The target is a membrane-binding protein from Chryseobacterium: MALKIKESELTCNRLDGGGVPIYYHNGSLFTGLVLRYYDTGELFCEEEYKEGYQEGWFRSYHKNGKKYTEYKAHNNVEYDGTYKKWDENGNLMASF

The starting antibody Fv, with its heavy chain (HC) and light chain (LC) each numbered sequentially: VH: QVQLQESGPGLVKPSQTLSLTCSFSGFTFTFTRISVGWIRQPSGKGLEWLAYINKFDEKSYNPSLKSRLTISKDTSKNQVSLKITSVTAADTAVYFCARSYDGVVTYWGQGTLVTVSS VL: DIQMTQSTSSLSASVGDRVTITCRASQRIDRMLAWYQQKPGKAVKLLIYYASSLLSGVPSRFSGSGSGTDYTLTISSLQQEDFATYFCQQNFDDPLTFGQGTKLEIK

Modelled complex:
Amino acid sequence: MALKIKESELTCNRLDGGGVPIYYHNGSLFTGLVLRYYDTGELFCEEEYKEGYQEGWFRSYHKNGKKYTEYKAHNNVEYDGTYKKWDENGNLMASF
Amino acid sequence: QVQLQESGPGLVKPSQTLSLTCSFSGFTFTFTRISVGWIRQPSGKGLEWLAYINKFDEKSYNPSLKSRLTISKDTSKNQVSLKITSVTAADTAVYFCARSYDGVVTYWGQGTLVTVSS
Amino acid sequence: DIQMTQSTSSLSASVGDRVTITCRASQRIDRMLAWYQQKPGKAVKLLIYYASSLLSGVPSRFSGSGSGTDYTLTISSLQQEDFATYFCQQNFDDPLTFGQGTKLEIK
Repeated sequence: MALKIKESELTCNRLDGGGVPIYYHNGSLFTGLVLRYYDTGELFCEEEYKEGYQEGWFRSYHKNGKKYTEYKAHNNVEYDGTYKKWDENGNLMASF
Repeated sequence: QVQLQESGPGLVKPSQTLSLTCSFSGFTFTFTRISVGWIRQPSGKGLEWLAYINKFDEKSYNPSLKSRLTISKDTSKNQVSLKITSVTAADTAVYFCARSYDGVVTYWGQGTLVTVSS
Repeated sequence: DIQMTQSTSSLSASVGDRVTITCRASQRIDRMLAWYQQKPGKAVKLLIYYASSLLSGVPSRFSGSGSGTDYTLTISSLQQEDFATYFCQQNFDDPLTFGQGTKLEIK
């Protein structure tokens, strides 16, 4: 089971060459799943990390729990053709 | 290392179009969540966001100014440009190129002063 | 639009003091708040993002806190180089909006 952690428990000691945060947990580069929540308690996003860099899926959600955005990344670089965005009713608004 | 450099006209007459170019280096649009855009600051005053553009040319404009703004990018040149039409003295400001991640400005240019005067 | 209010426009303090600068949003912003430092004649510098995450290279005397609509930037022991204007900014919703700034003067 991958480690799940709230973003507030991570530290960013530096940015990568493109200005994207590199995450640490307890002094070590983070591997696992980062979670962020709306103030009201609903899941806002899930973000997969390996050794401090985004590796795998990013998924975000509307407050009603439907998908908002997603894309897949490798080593803090988004794969082409994986970005999608939906409205609150589940209609696809963008796909790249 | 990330660098952002603004280029602009310095002086523009009222009713003309202000054109700004940001040349950047040390990064590319690796994520949809990365954007490059423009923020301005009139002398001794606060910061006002104007526009940004992302990897897929999705554009966002300050709605109070949207009818006068056009943002564009040329990825082959690592440039982002802004046009502001029908300028007045209220458009006098320092204009900053800004690189953002999730709407947080991670890098700022040095700024370029644009004065609108007859 | 989300209005960001910094109720104090100017603040005087001495080297070594603990300084707190406040920022209030007109609605909940889910800790999507950044703090910036602007020194005279210089480009703006990011200090803190997501309300409390300190950017690397920023001295550890800086910290951020808050939730909902109320946020603070704290400098635990003010240094000579901390003389600047400090802005908050929300990244919860477009248009991105900034507080009007708090000028920190060292006396």

All structures and effects here come from computer prediction, and no binding has been measured.

## Candidate 1

LC R28 forms a salt bridge with target D39, and framework residue LC Y49 rests against target C12. What do R28K and Y49V do together?

Result: The pair is predicted to be harmless, and the starting design remains the current lead. LC V49 still meets target C12, while LC K28 loses the salt bridge, which therefore seems dispensable.

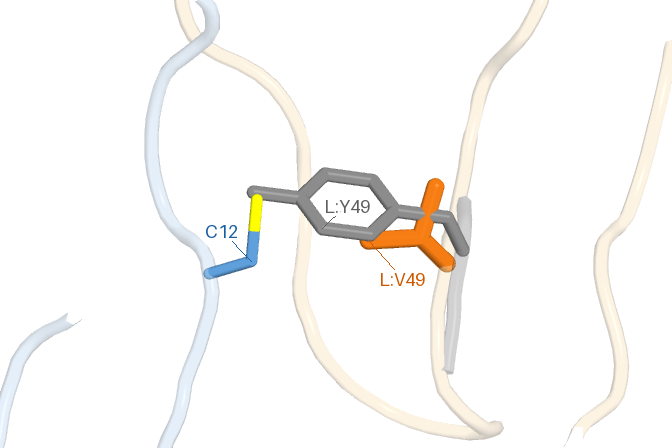
LC Y49V beside target C12, with the old side chain gray, the new one orange and the target blue. Dashes in these pictures mark polar contacts in a single prediction; the discussion ignores those that don't recur across predictions.

## Candidate 2

LC D30, in CDR-L1, touches target Y38 and D39 and hydrogen-bonds to the latter's backbone, bringing like charges together. How does D30T fare?

Result: By the model, binding is about as likely as before, so the lead stands. Threonine keeps only contact with target D39. Relief of repulsion may offset the lost interactions.

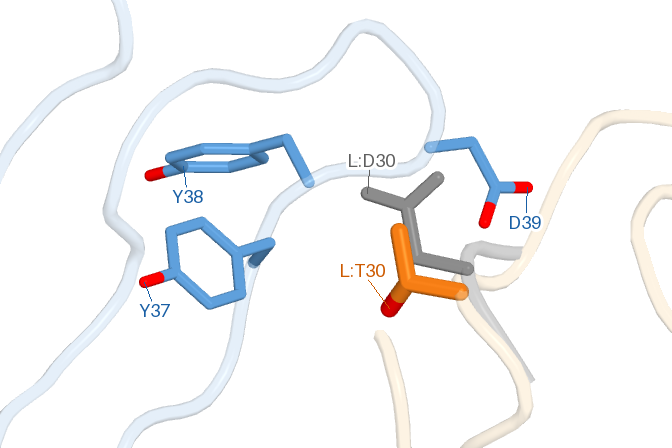
LC D30T with target Y37, Y38 and D39.

## Candidate 3

HC F56, in CDR-H2, lies against target Y83 and F96. What happens when HC F56Y accompanies LC D30T, the substitution beside target Y38 and D39?

Result: This is a better predicted binder, and both substitutions enter the current lead. HC Y56 keeps the aromatic contacts and adds packing and a hydrogen bond with target E78, while HC E58 gains a hydrogen bond to target Y83. Since LC D30T alone changes little, the tyrosine hydroxyl probably drives the gain, though the two could cooperate.

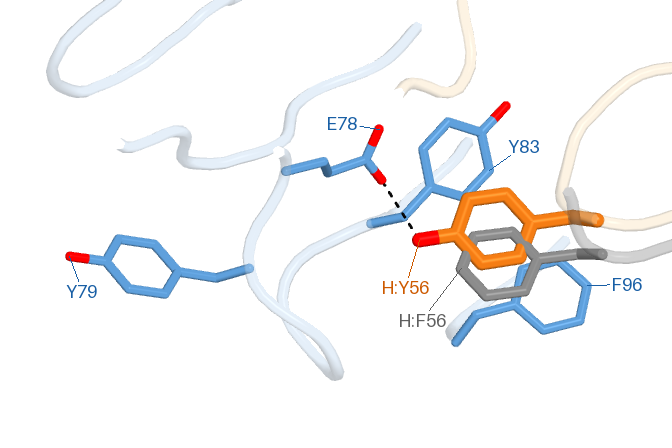
HC F56Y among target E78, Y83 and F96.

## Candidate 4

LC Y50, in CDR-L2, contacts target E7 and R36, hydrogen-bonding to the arginine. What follows from Y50N?

Result: It is expected neither to help nor to hurt, and is not kept. Asparagine loses the ring's contacts but hydrogen-bonds to target E7, perhaps an even trade.

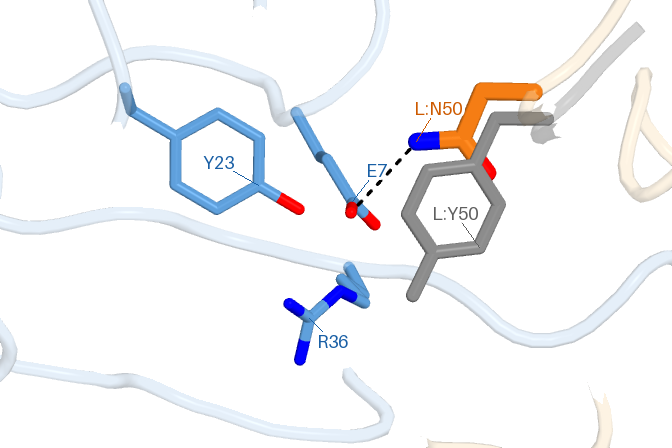
LC Y50N near target E7, Y23 and R36.

## Candidate 5

In CDR-H1, HC G26 grazes target G17, and HC T30 shares a backbone hydrogen bond with target E78. What is the effect of G26T with T30F?

Result: Predicted binding holds level, and the lead is unchanged. HC T26 makes no lasting contact. HC F30 keeps the backbone bond and reaches target G18, V20 and V77, but HC F31 and T32 lose some packing, which may cancel any benefit.

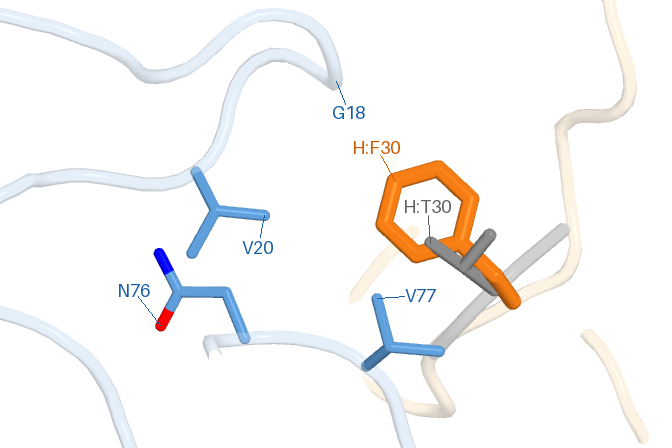
HC T30F with target G18, V20 and V77.

## Candidate 6

HC E58, in CDR-H2, touches and hydrogen-bonds to target Y83 and forms a salt bridge with target K85. How does E58W compare?

Result: The substitution is expected to hurt and is dropped. Tryptophan lies against target Y83, K85 and F96, but that packing apparently cannot replace the carboxylate's polar interactions.

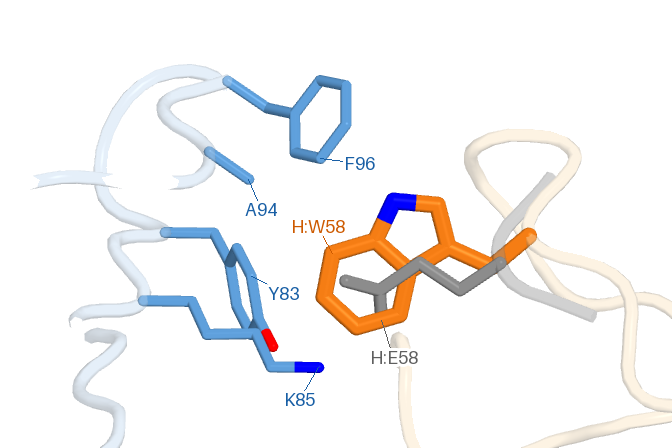
HC E58W beside target Y83, K85 and F96.

## Candidate 7

LC L54, in CDR-L2, only brushes target C12 and N13. Does L54V matter?

Result: It is predicted to be harmless, with no change of lead. Valine just skims target C12, so the position is probably too peripheral for a conservative swap to register.

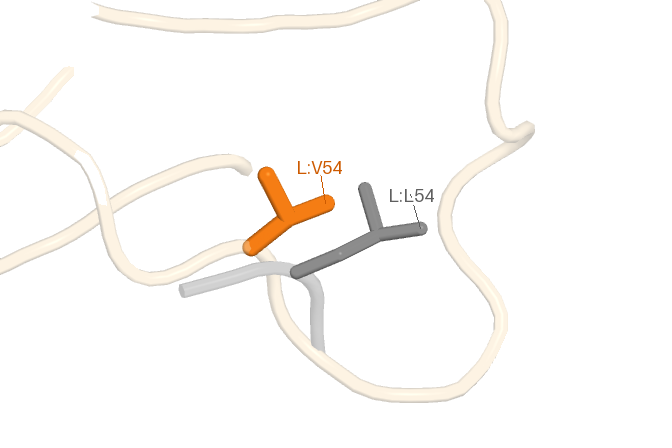
LC L54V, with no target residue near enough to draw.

## Candidate 8

LC Y49 sets its ring against target C12. What does Y49T do?

Result: The candidate is no more or less likely to bind, by the model, and is set aside. Threonine hardly reaches target C12. As in candidate 1, the ring appears unnecessary.

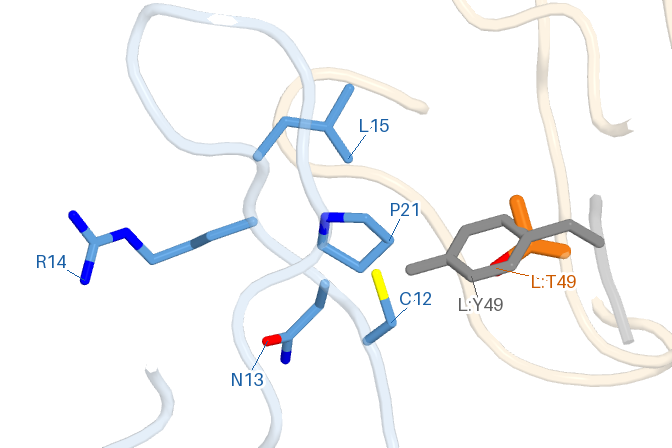
LC Y49T near target C12, L15 and P21.

## Candidate 9

HC T32, in CDR-H1, touches target Y83 and hydrogen-bonds through its backbone to target E78. What comes of removing a methyl group with T32S?

Result: The substitution is predicted to be helpful and joins the current lead. Serine keeps those contacts and adds a side-chain hydrogen bond to target E78, while LC T30 gains a backbone bond to target D39. HC T32 also makes that side-chain bond in the starting design, so serine may simply position its hydroxyl more easily in this setting.

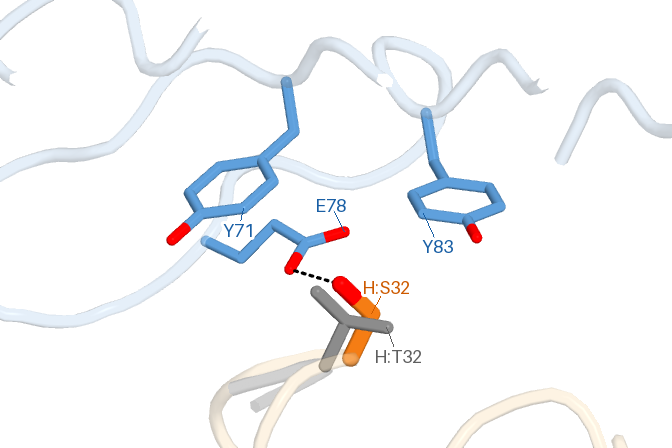
HC T32S with target Y71, E78 and Y83.

## Candidate 10

HC T30 now leans on target V77 as well as pairing with the backbone of target E78. How does T30A fare?

Result: Little change in binding is expected, and the lead keeps threonine. Alanine loses the packing but retains the backbone bond, which likely matters more here than the side chain does.

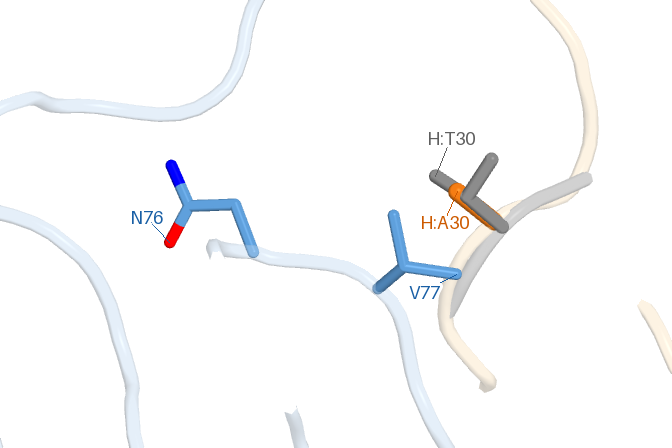
HC T30A beside target N76 and V77.

## Candidate 11

In the current lead, HC E58 touches target F96 alongside its bonds to target Y83 and K85. What does E58W do in this background?

Result: It gives a much poorer predicted binder and is not kept. Tryptophan touches target Y83 and K85, without the hydrogen bond, the salt bridge or the F96 contact. Losses in both backgrounds suggest that this site needs glutamate's polar chemistry.

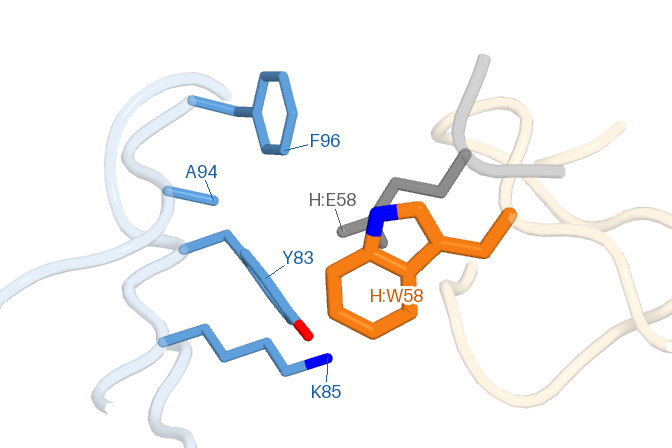
HC E58W among target Y83, K85, A94 and F96.

## Candidate 12

HC Y101, in CDR-H3, covers target V20 and P21, while LC L54 sits at the fringe of target C12 and N13. What happens with HC Y101G plus LC L54D?

Result: By the model, binding is far less likely, so the lead stands. HC G101 only grazes target G19, and CDR-H1 loses some packing, despite new contacts elsewhere. LC D54 stays peripheral. Removing the ring from a hydrophobic patch is the likelier cause, but neither substitution is tested alone.

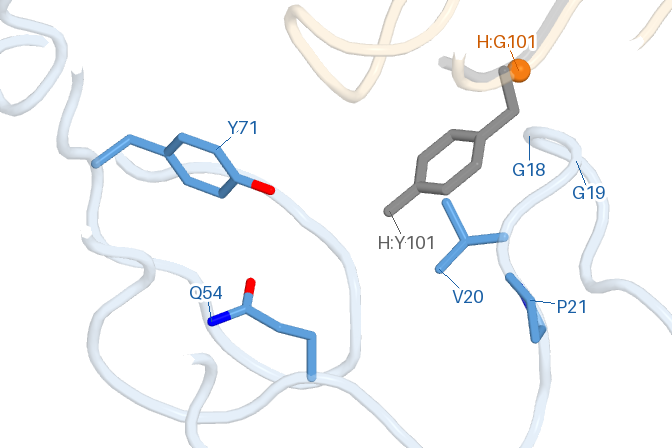
HC Y101G with target G19, V20 and P21.

## Candidate 13

LC M32, in CDR-L1, rests on target F44. What is the effect of M32V?

Result: The substitution is predicted to be harmful, and methionine stays. Valine makes no stable contact, and LC R28 and T30 lose some of their hold on target D39. The branched side chain is probably too short to reach the ring.

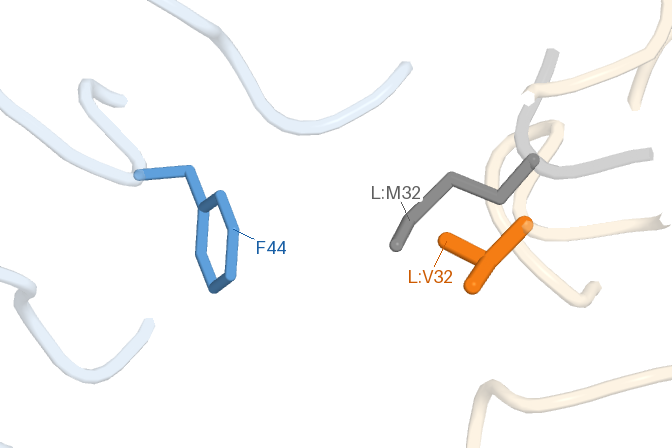
LC M32V and target F44.

## Candidate 14

HC F31, in CDR-H1, nestles among target V20, Q54, Y71, A73, N76 and E78. How does F31T compare?

Result: It is expected to help and becomes part of the current lead. Threonine exchanges the broad packing for hydrogen bonds to target Y71 and E78, and HC R99 and Y107 gain contacts with target G19. This largely polar site seems to suit a small hydroxyl side chain better than a bulky ring.

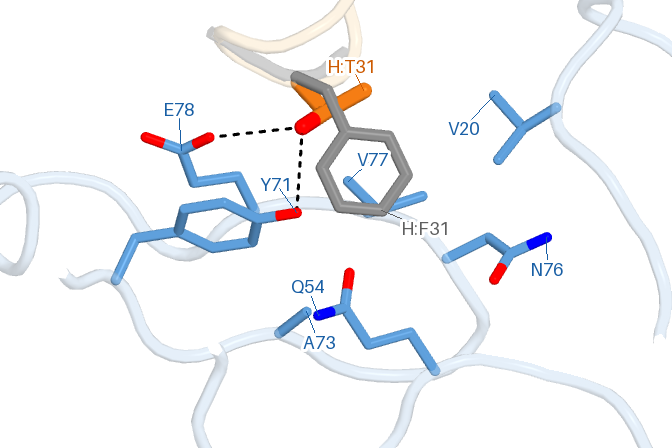
HC F31T among target V20, Q54, Y71 and E78.

## Candidate 15

HC T30 meets target V77 and E78. HC R33 forms a salt bridge with target E47, touches target F58 and Y71, and hydrogen-bonds to the latter, close to the like-charged target R36. What do T30H and R33Y do together?

Result: The pair is predicted to be very harmful and is not kept. HC H30 preserves its position's contacts and adds target G18, but HC Y33 retains only target F58. A new salt bridge from HC D102 to target R36 apparently cannot compensate. Because HC position 30 tolerates other side chains, losing arginine is the likelier cause, though it is not isolated.

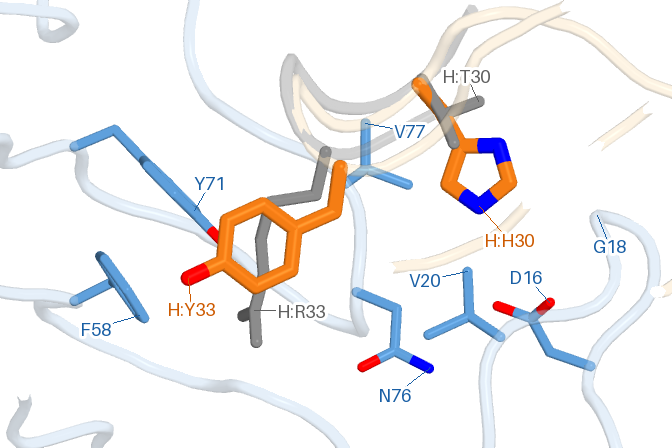
HC T30H and R33Y with target G18, F58, Y71 and V77.

## The final design

Candidate 14 is the best overall, a far better predicted binder than the start. It carries HC F31T, T32S and F56Y, with LC D30T.

Its sequence: VH: QVQLQESGPGLVKPSQTLSLTCSFSGFTFTTSRISVGWIRQPSGKGLEWLAYINKYDEKSYNPSLKSRLTISKDTSKNQVSLKITSVTAADTAVYFCARSYDGVVTYWGQGTLVTVSS VL: DIQMTQSTSSLSASVGDRVTITCRASQRITRMLAWYQQKPGKAVKLLIYYASSLLSGVPSRFSGSGSGTDYTLTISSLQQEDFATYFCQQNFDDPLTFGQGTKLEIK

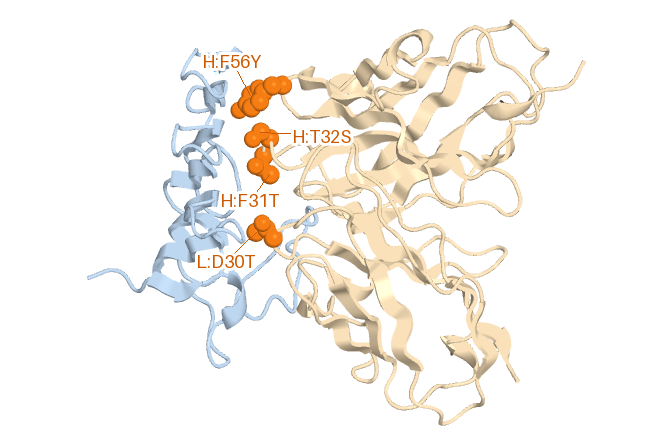
The final complex, with the target pale blue, the binder pale orange and side chains that differ from the start as orange spheres.

## What this target wants

The predictions favor hydrogen bonds around target Y71 and E78, supplied by small hydroxyl side chains at HC 31 and 32 and by tyrosine at HC 56, whose ring also meets target Y83 and F96. They favor glutamate at HC 58 for target Y83 and K85, and a long hydrophobic side chain at LC 32 for target F44. Less certainly, since the evidence comes from paired substitutions, they favor arginine at HC 33 opposite target E47 and an aromatic ring at HC 101 over target V20 and P21.

HC 26 and 30 and LC 28, 30, 49 and 50 appear more forgiving. By the model, the things to avoid are trading the charged side chains at HC 58 and probably HC 33 for aromatic bulk, and shortening LC 32 or, probably, HC 101.